# Changing a minibinder against a DeoR/GlpR family regulator

The target was a DeoR/GlpR family DNA-binding transcription regulator from Gammaproteobacteria.

Target: TVMAVASFLQGPLTVITTSLDIAHTFSAREDIELILLGGKWDQKQRLFAGGATLSLLSRYRADIAILGACALHSSLGLSAGTEADAEVKRAMLAASQTHWIVADHLKVNRCEPYLVCGLDEIHLLY

Starting binder: SDDDELEEAEARLIALMERLAGRPPSSEEVLALLLRMASVYIRKKRGGGSSERPTVIVQEPLDGKMTFTEENKERMRDILRRN

Computed backbone of the complex, before any changes:
Amino acid sequence: TVMAVASFLQGPLTVITTSLDIAHTFSAREDIELILLGGKWDQKQRLFAGGATLSLLSRYRADIAILGACALHSSLGLSAGTEADAEVKRAMLAASQTHWIVADHLKVNRCEPYLVCGLDEIHLLY
Amino acid sequence: SDDDELEEAEARLIALMERLAGRPPSSEEVLALLLRMASVYIRKKRGGGSSERPTVIVQEPLDGKMTFTEENKERMRDILRRN
Repeated sequence: TVMAVASFLQGPLTVITTSLDIAHTFSAREDIELILLGGKWDQKQRLFAGGATLSLLSRYRADIAILGACALHSSLGLSAGTEADAEVKRAMLAASQTHWIVADHLKVNRCEPYLVCGLDEIHLLY
Repeated sequence: SDDDELEEAEARLIALMERLAGRPPSSEEVLALLLRMASVYIRKKRGGGSSERPTVIVQEPLDGKMTFTEENKERMRDILRRN
């Protein structure tokens, strides 16, 4: 899978993430500038989060943010099950010009307690 | 327009997915396709003259299974239109 990803994806590209697994996927690529935003490690989600992570996010600008959906609702928009997850996602949207959301059909028509953004802020949905 | 360009990029992505596999792509393959599409979109929007690297924030769990089907895409578009 690492070989297939390397063959298909072509740089140059800067990738910013808080996910250890995403960083690992691209860690050996010379044509990808990898920026892993650290902070407090969340073992369950395998990502960094918290105030330090949010502070680092505020220092970057990106062309596009690609986010996975926890819950997507036709009138309420994108939401998350924890405030920590919602805060990081809101910061990622704030740092970017274009917002692409990835959701399978099992995540549609769901609403979680913490709003991330309205539908008007989603520019591409997969 | 921007919408037409995204539809063209999406069509190329789907064609690449079909060419690469007779099976649904894995989560890592989907991520790679999305990043390539993003890179193409960014360069096209800039007009091709910029030397700046496209920059993408990604927060998607690789352990999660994602399936891009035409049915799923149509459901998502339908929800967004009927908002």

All structures and binding outcomes here were computed predictions, with nothing measured in an assay.

## Step 1: N72H, I79V

These changes in the binder's helix 3 left the modelled interaction about level, so the start remained the incumbent. H72 traded target D104 and H105, including a hydrogen bond, for Y126. Position 79 moved from target S74 to L124.

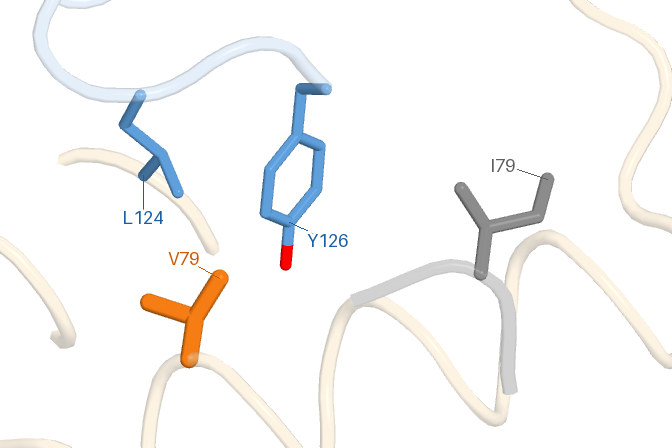
I79V near target L124 and Y126, with the old binder overlaid on the new pose (old side chain gray, new orange, target blue). These views use one predicted model apiece and draw its polar contacts as dashes; the discussion ignores those that don't recur across predictions.

## Step 2: L6A, A32Q, V56K, N83A

Predicted strength hardly moved, and the incumbent stayed. The pose shifted, however: in the binder's strand, position 56 swapped backbone partners from target T14 and I16 to D63 and I64, possibly sparing the lysine from burial.

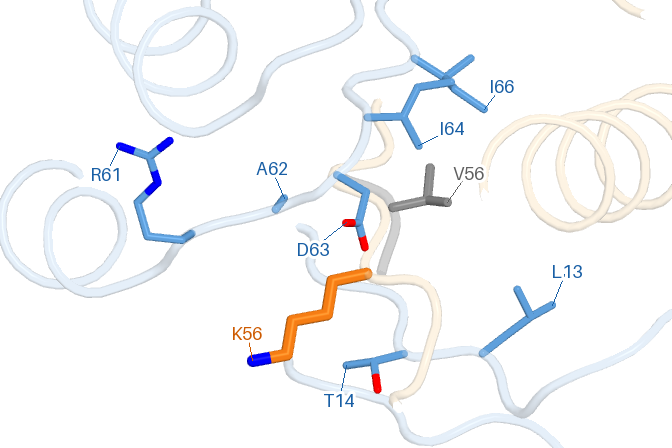
V56K with target T14, D63 and I64.

## Step 3: I42V, P54T, E60R

The modelled interaction was essentially unchanged, and nothing was kept. V42 in helix 2 still rested against target D63 and I64. In the loops, T54 added a backbone bond to target P12, while R60 put a positive charge near target K89.

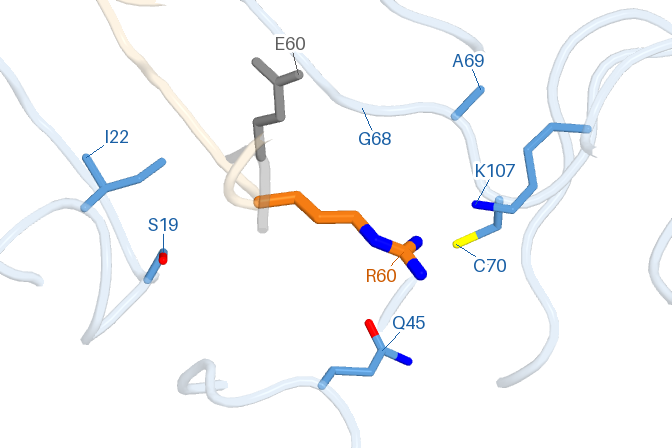
E60R with target S19, I22 and Q45.

## Step 4: L13M, R53A, L80I

This set made little difference to predicted binding and was dropped. Loop residue A53 still touched target P12 but lost arginine's hydrogen bonds to the backbone of target L13 and D31, suggesting those bonds were dispensable.

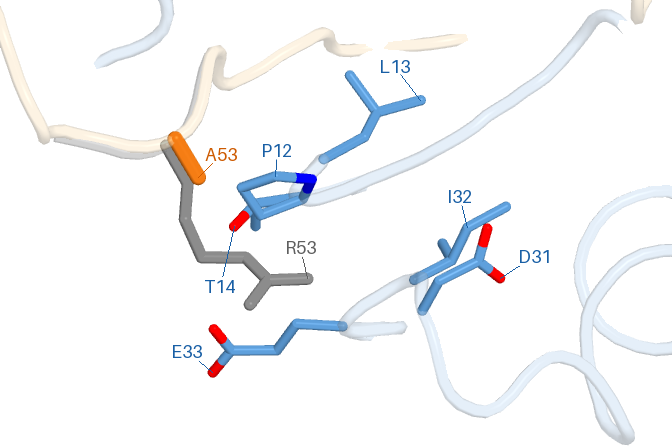
R53A with target P12, L13 and D31.

## Step 5: L33D, L35F, R46Q, Q59L

The modelled interaction became far weaker, and the incumbent held. No reliable pose emerged to show why. Previously, L35 in helix 2 had nestled against target L9, L13 and F26, R46 had formed a salt bridge with target D63, and loop residue Q59 had hydrogen-bonded to target T18.

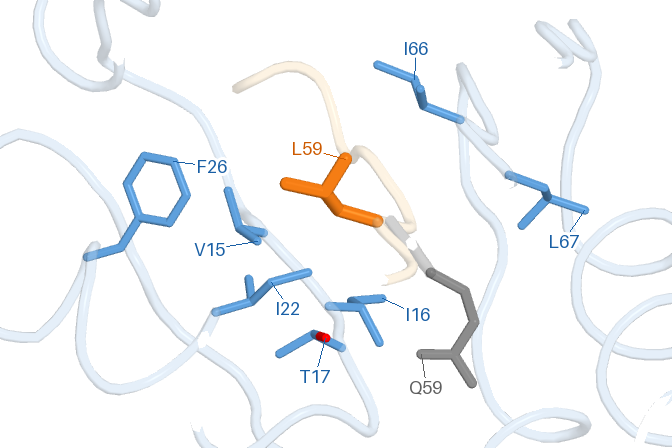
Q59L with target T17, I66 and L67.

## Step 6: V56L, I57L, V58L, Q59E

Changing the strand and the residue after it weakened the modelled interaction, so the set was discarded. The strand kept its backbone bonds, and E59 gained a salt bridge to target K89, so the contacts offered no clear cause. Valine and isoleucine favor strand geometry more than leucine does, which may have mattered.

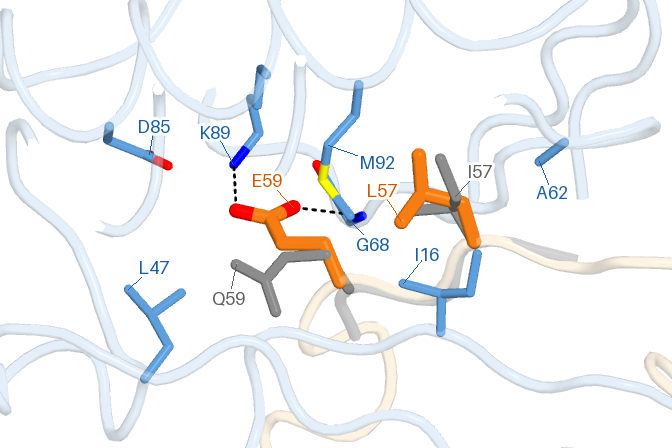
Q59E and I57L with target I16, K89 and M92.

## Step 7: L31A, A32M, L35K

A far weaker modelled interaction ruled out these helix 2 changes, and the pose was uncertain. L31 had covered target I22 and F26, beside the patch under L35. Shrinking one leucine and charging the other plausibly spoiled that hydrophobic face.

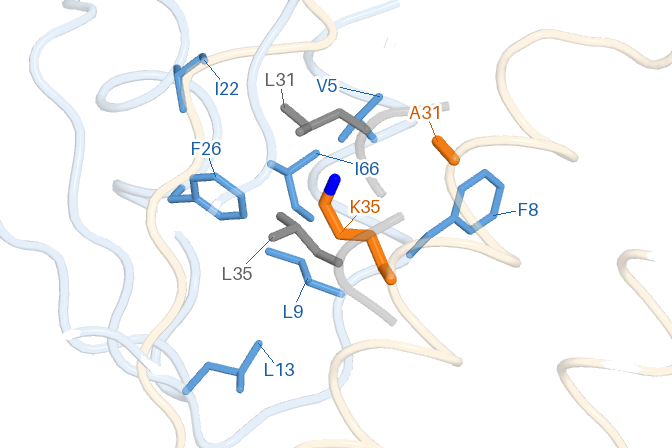
L35K and L31A with target L9, I22 and F26.

## Step 8: Q59D, N72P

The pair roughly matched the incumbent in predicted strength and was not adopted. D59 exchanged the hydrogen bond to target T18 for a salt bridge with K89, though it also approached the target's negative D85. P72 lost its hold on target D104 and H105.

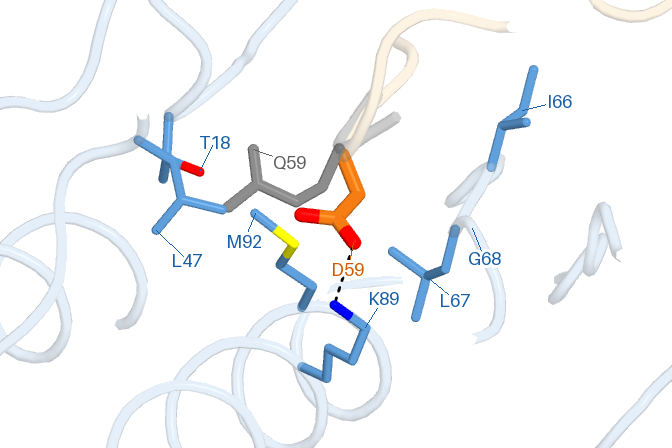
Q59D with target T18, K89 and M92.

## Step 9: L16H, E28T, F68Y

The modelled interaction held steady, as did the incumbent. H16 in helix 1 found no lasting partner, T28 in helix 2 touched target V5, and loop residue Y68 lay against target Y126 as phenylalanine had.

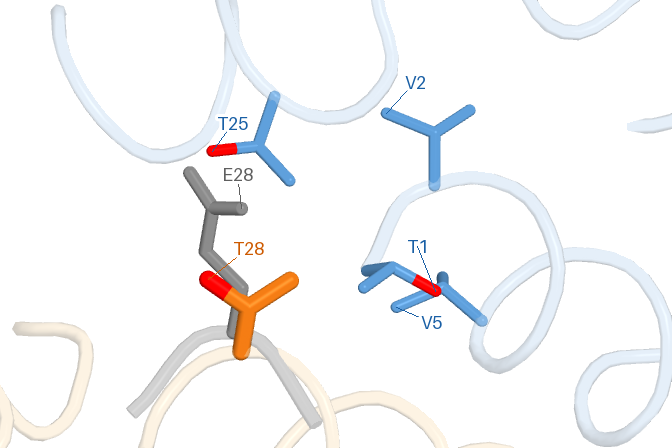
E28T with target V2 and V5.

## Step 10: E60P, L62P

With these prolines the modelled interaction got stronger, and both were carried forward. In the loop after the strand, E60 had only grazed the target, whereas P60 settled against target S19, I22 and L47. Position 62 moved from target D21 to Q45 and C70. Proline offers nonpolar surface and restricts the backbone, so the pair may have steadied a well-fitting loop.

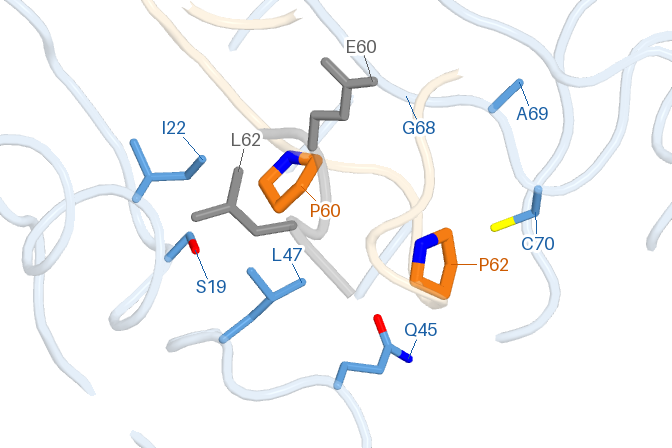
E60P and L62P with target S19, I22, L47 and C70.

## Step 11: M17W, M76L, N83W

Predicted binding was about equal to the new incumbent's, which stayed. Terminal W83 spread across target L72, H73 and V108, and L76 in helix 3 shifted to target H105 and Y126. The extra contact brought no evident benefit.

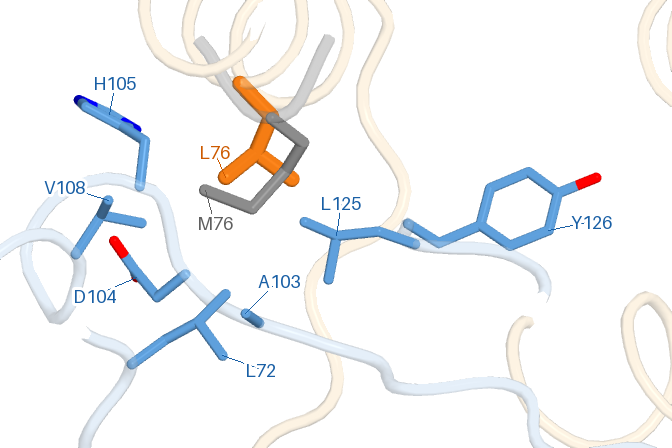
M76L with target H105, V108 and Y126.

## Step 12: R36M, T55K, F68L

These changes strengthened the modelled interaction and all joined the incumbent. M36 in helix 2 reached target L9 as well as F8, a nonpolar pair that should suit methionine. K55 preserved the strand's backbone bonds to target D63 and I64, and L68 stayed on target Y126. No change was tested alone, so the credit remained shared.

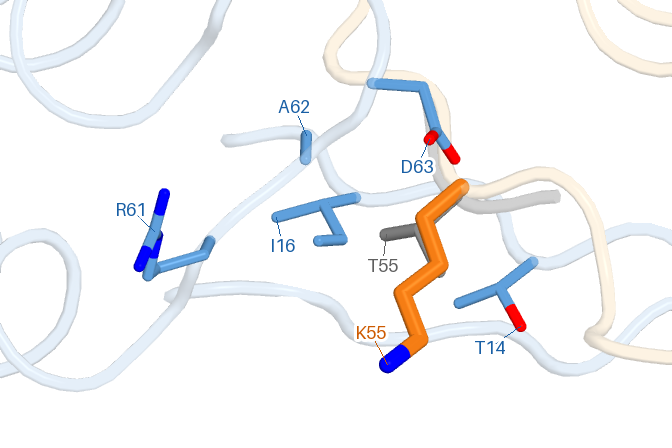
T55K with target T14, A62 and D63.

## Step 13: R12L, I42Y, Q59M, P62I

The modelled interaction weakened sharply, and the set was rejected. R12 in helix 1 had hydrogen-bonded to target Q10, and I42 had fitted against target D63 and I64. Crowding by tyrosine or loosening of the loop could have contributed, but there was no dependable pose to check.

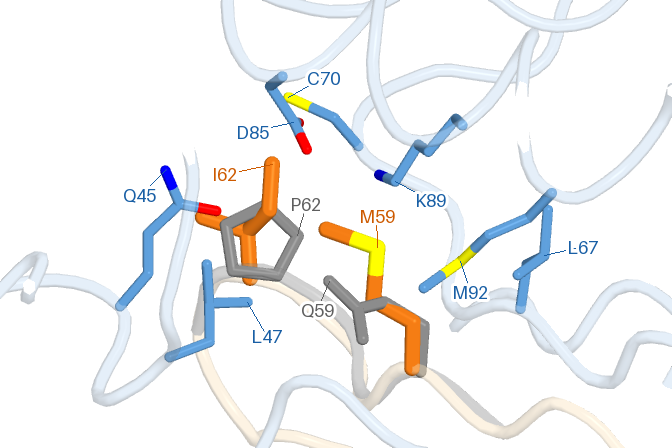
Q59M and P62I with target C70, K89 and M92.

## Step 14: R46Y, V56E, Q59I, R75V

Predicted binding was much weaker, leaving the incumbent in place. The binder could not be placed reliably. Y46 removed the charge that had paired with target D63, and E56 introduced one where valine had met target I66; either might have hurt.

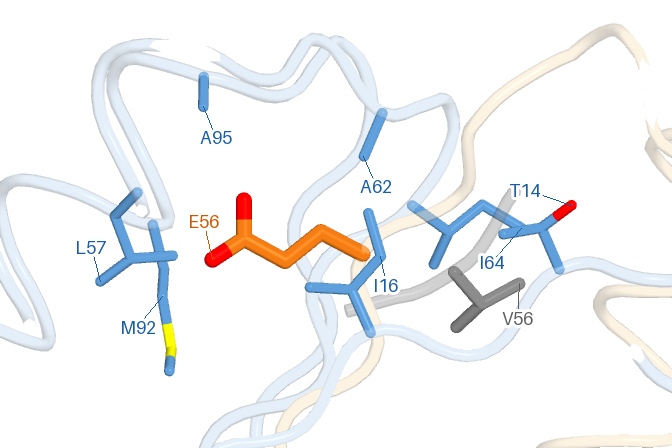
V56E with target T14, I16 and I64.

## Step 15: M36R, D63P

This pair gave a weaker modelled interaction and was not retained. Restoring arginine gave up contact with target L9, despite a new bond to the backbone of target F8. That fitted step 12, but the binder's loop residue 63 also lost its salt bridge to target K107.

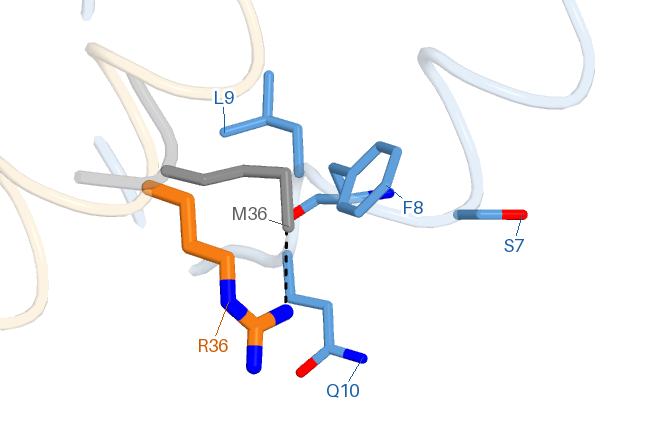
M36R with target F8 and L9.

## Step 16: R12T, Y41F, Q59S, P62R

The modelled interaction got weaker, so the incumbent stood. F41 kept its packing against target I64 and W100, but T12 and S59 lost hydrogen bonds to target Q10 and T18, respectively. R62 left target C70 and only brushed Q45. These losses may have added up.

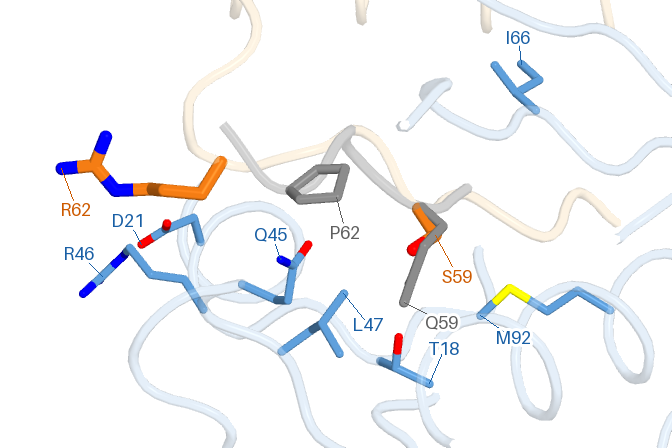
Q59S and P62R with target T18, Q45 and M92.

## Step 17: P24E, P54T, Q59N, P61F

Little happened to predicted strength, and these loop changes were set aside. N59 hydrogen-bonded to target T17 and T18, and F61 reached target I66, L67 and V102. Losing the salt bridge to target K107 perhaps offset those gains.

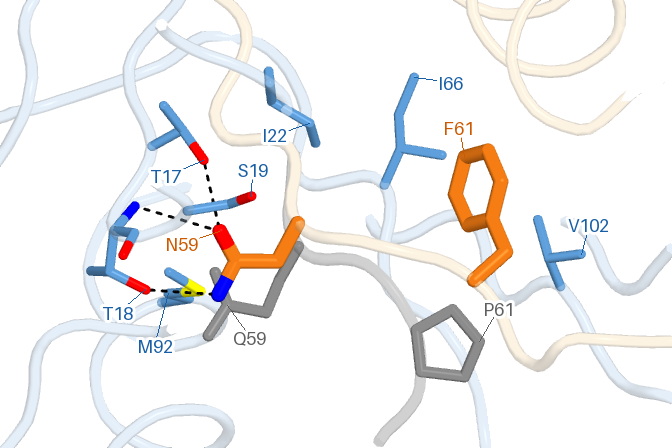
Q59N and P61F with target T17, T18 and V102.

## Step 18: S39N, V58A, Q59D, T67P

The modelled interaction grew stronger, making this the incumbent. N39 in helix 2 bonded to the backbone of target Q10, where serine had lacked a steady partner. A58 kept its strand pairing, D59 formed a salt bridge with target K89, and P67 made only glancing contact. Q59D had appeared without a gain in step 8, so the bridge alone could not be credited.

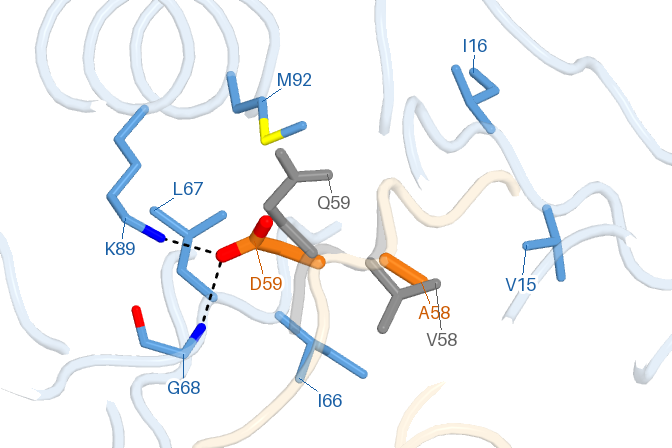
Q59D and V58A with target I16, K89 and M92.

## Step 19: E28G, A32E, M36F

These helix 2 changes made the modelled interaction far weaker and were discarded. G28 lost target V2, and F36 left target F8 and L9 for A6 and Q10. E32 gained a salt bridge to target R29 but lay against nonpolar F26, possibly at a cost.

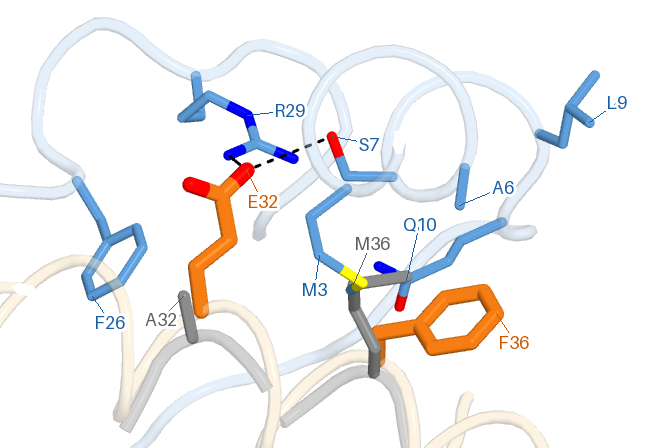
M36F and A32E with target A6, Q10, F26 and R29.

## The final design

The best design came from step 18, with a far stronger modelled interaction than the start. It carried R36M, S39N, T55K, V58A, Q59D, E60P, L62P, T67P and F68L.

Final binder: SDDDELEEAEARLIALMERLAGRPPSSEEVLALLLMMANVYIRKKRGGGSSERPKVIADPPPDGKMPLTEENKERMRDILRRN

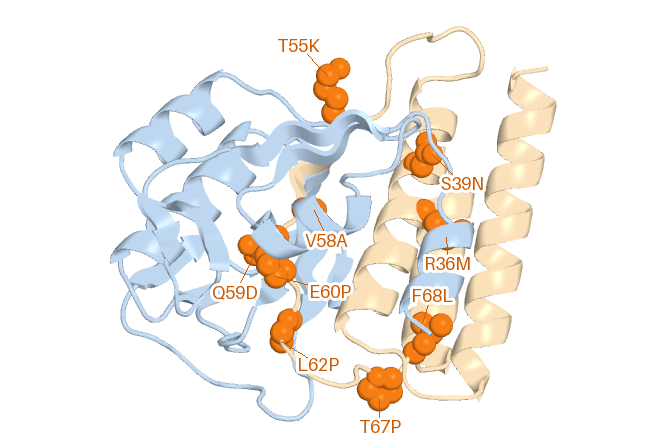
The final complex, with the target pale blue, the binder pale orange and changed side chains as orange spheres.

## What this target wanted

The predictions favored a binder strand at 55–58 pairing through its backbone with target T14 and I16 on one side and D63, I64 and I66 on the other. Branched V56 and I57 supplied packing, while alanine sufficed at 58.

On helix 2, they favored a hydrophobic face: L31, L34, L35 and M36 against target F8, L9, I22, F26 and I66, and M37, A38, Y41 and I42 around target I64 and W100. N39 added a hydrogen bond and R46 a salt bridge. After the strand, the preferred loop had aspartate, asparagine or glutamine at 59 and prolines at 60 and 62.

The predictions argued against hydrophobic residues at 59, phenylalanine or lysine at 35, arginine or phenylalanine at 36, a run of leucines in the strand, and replacing P62. Each warning came from combined changes, so none was proof about a single residue.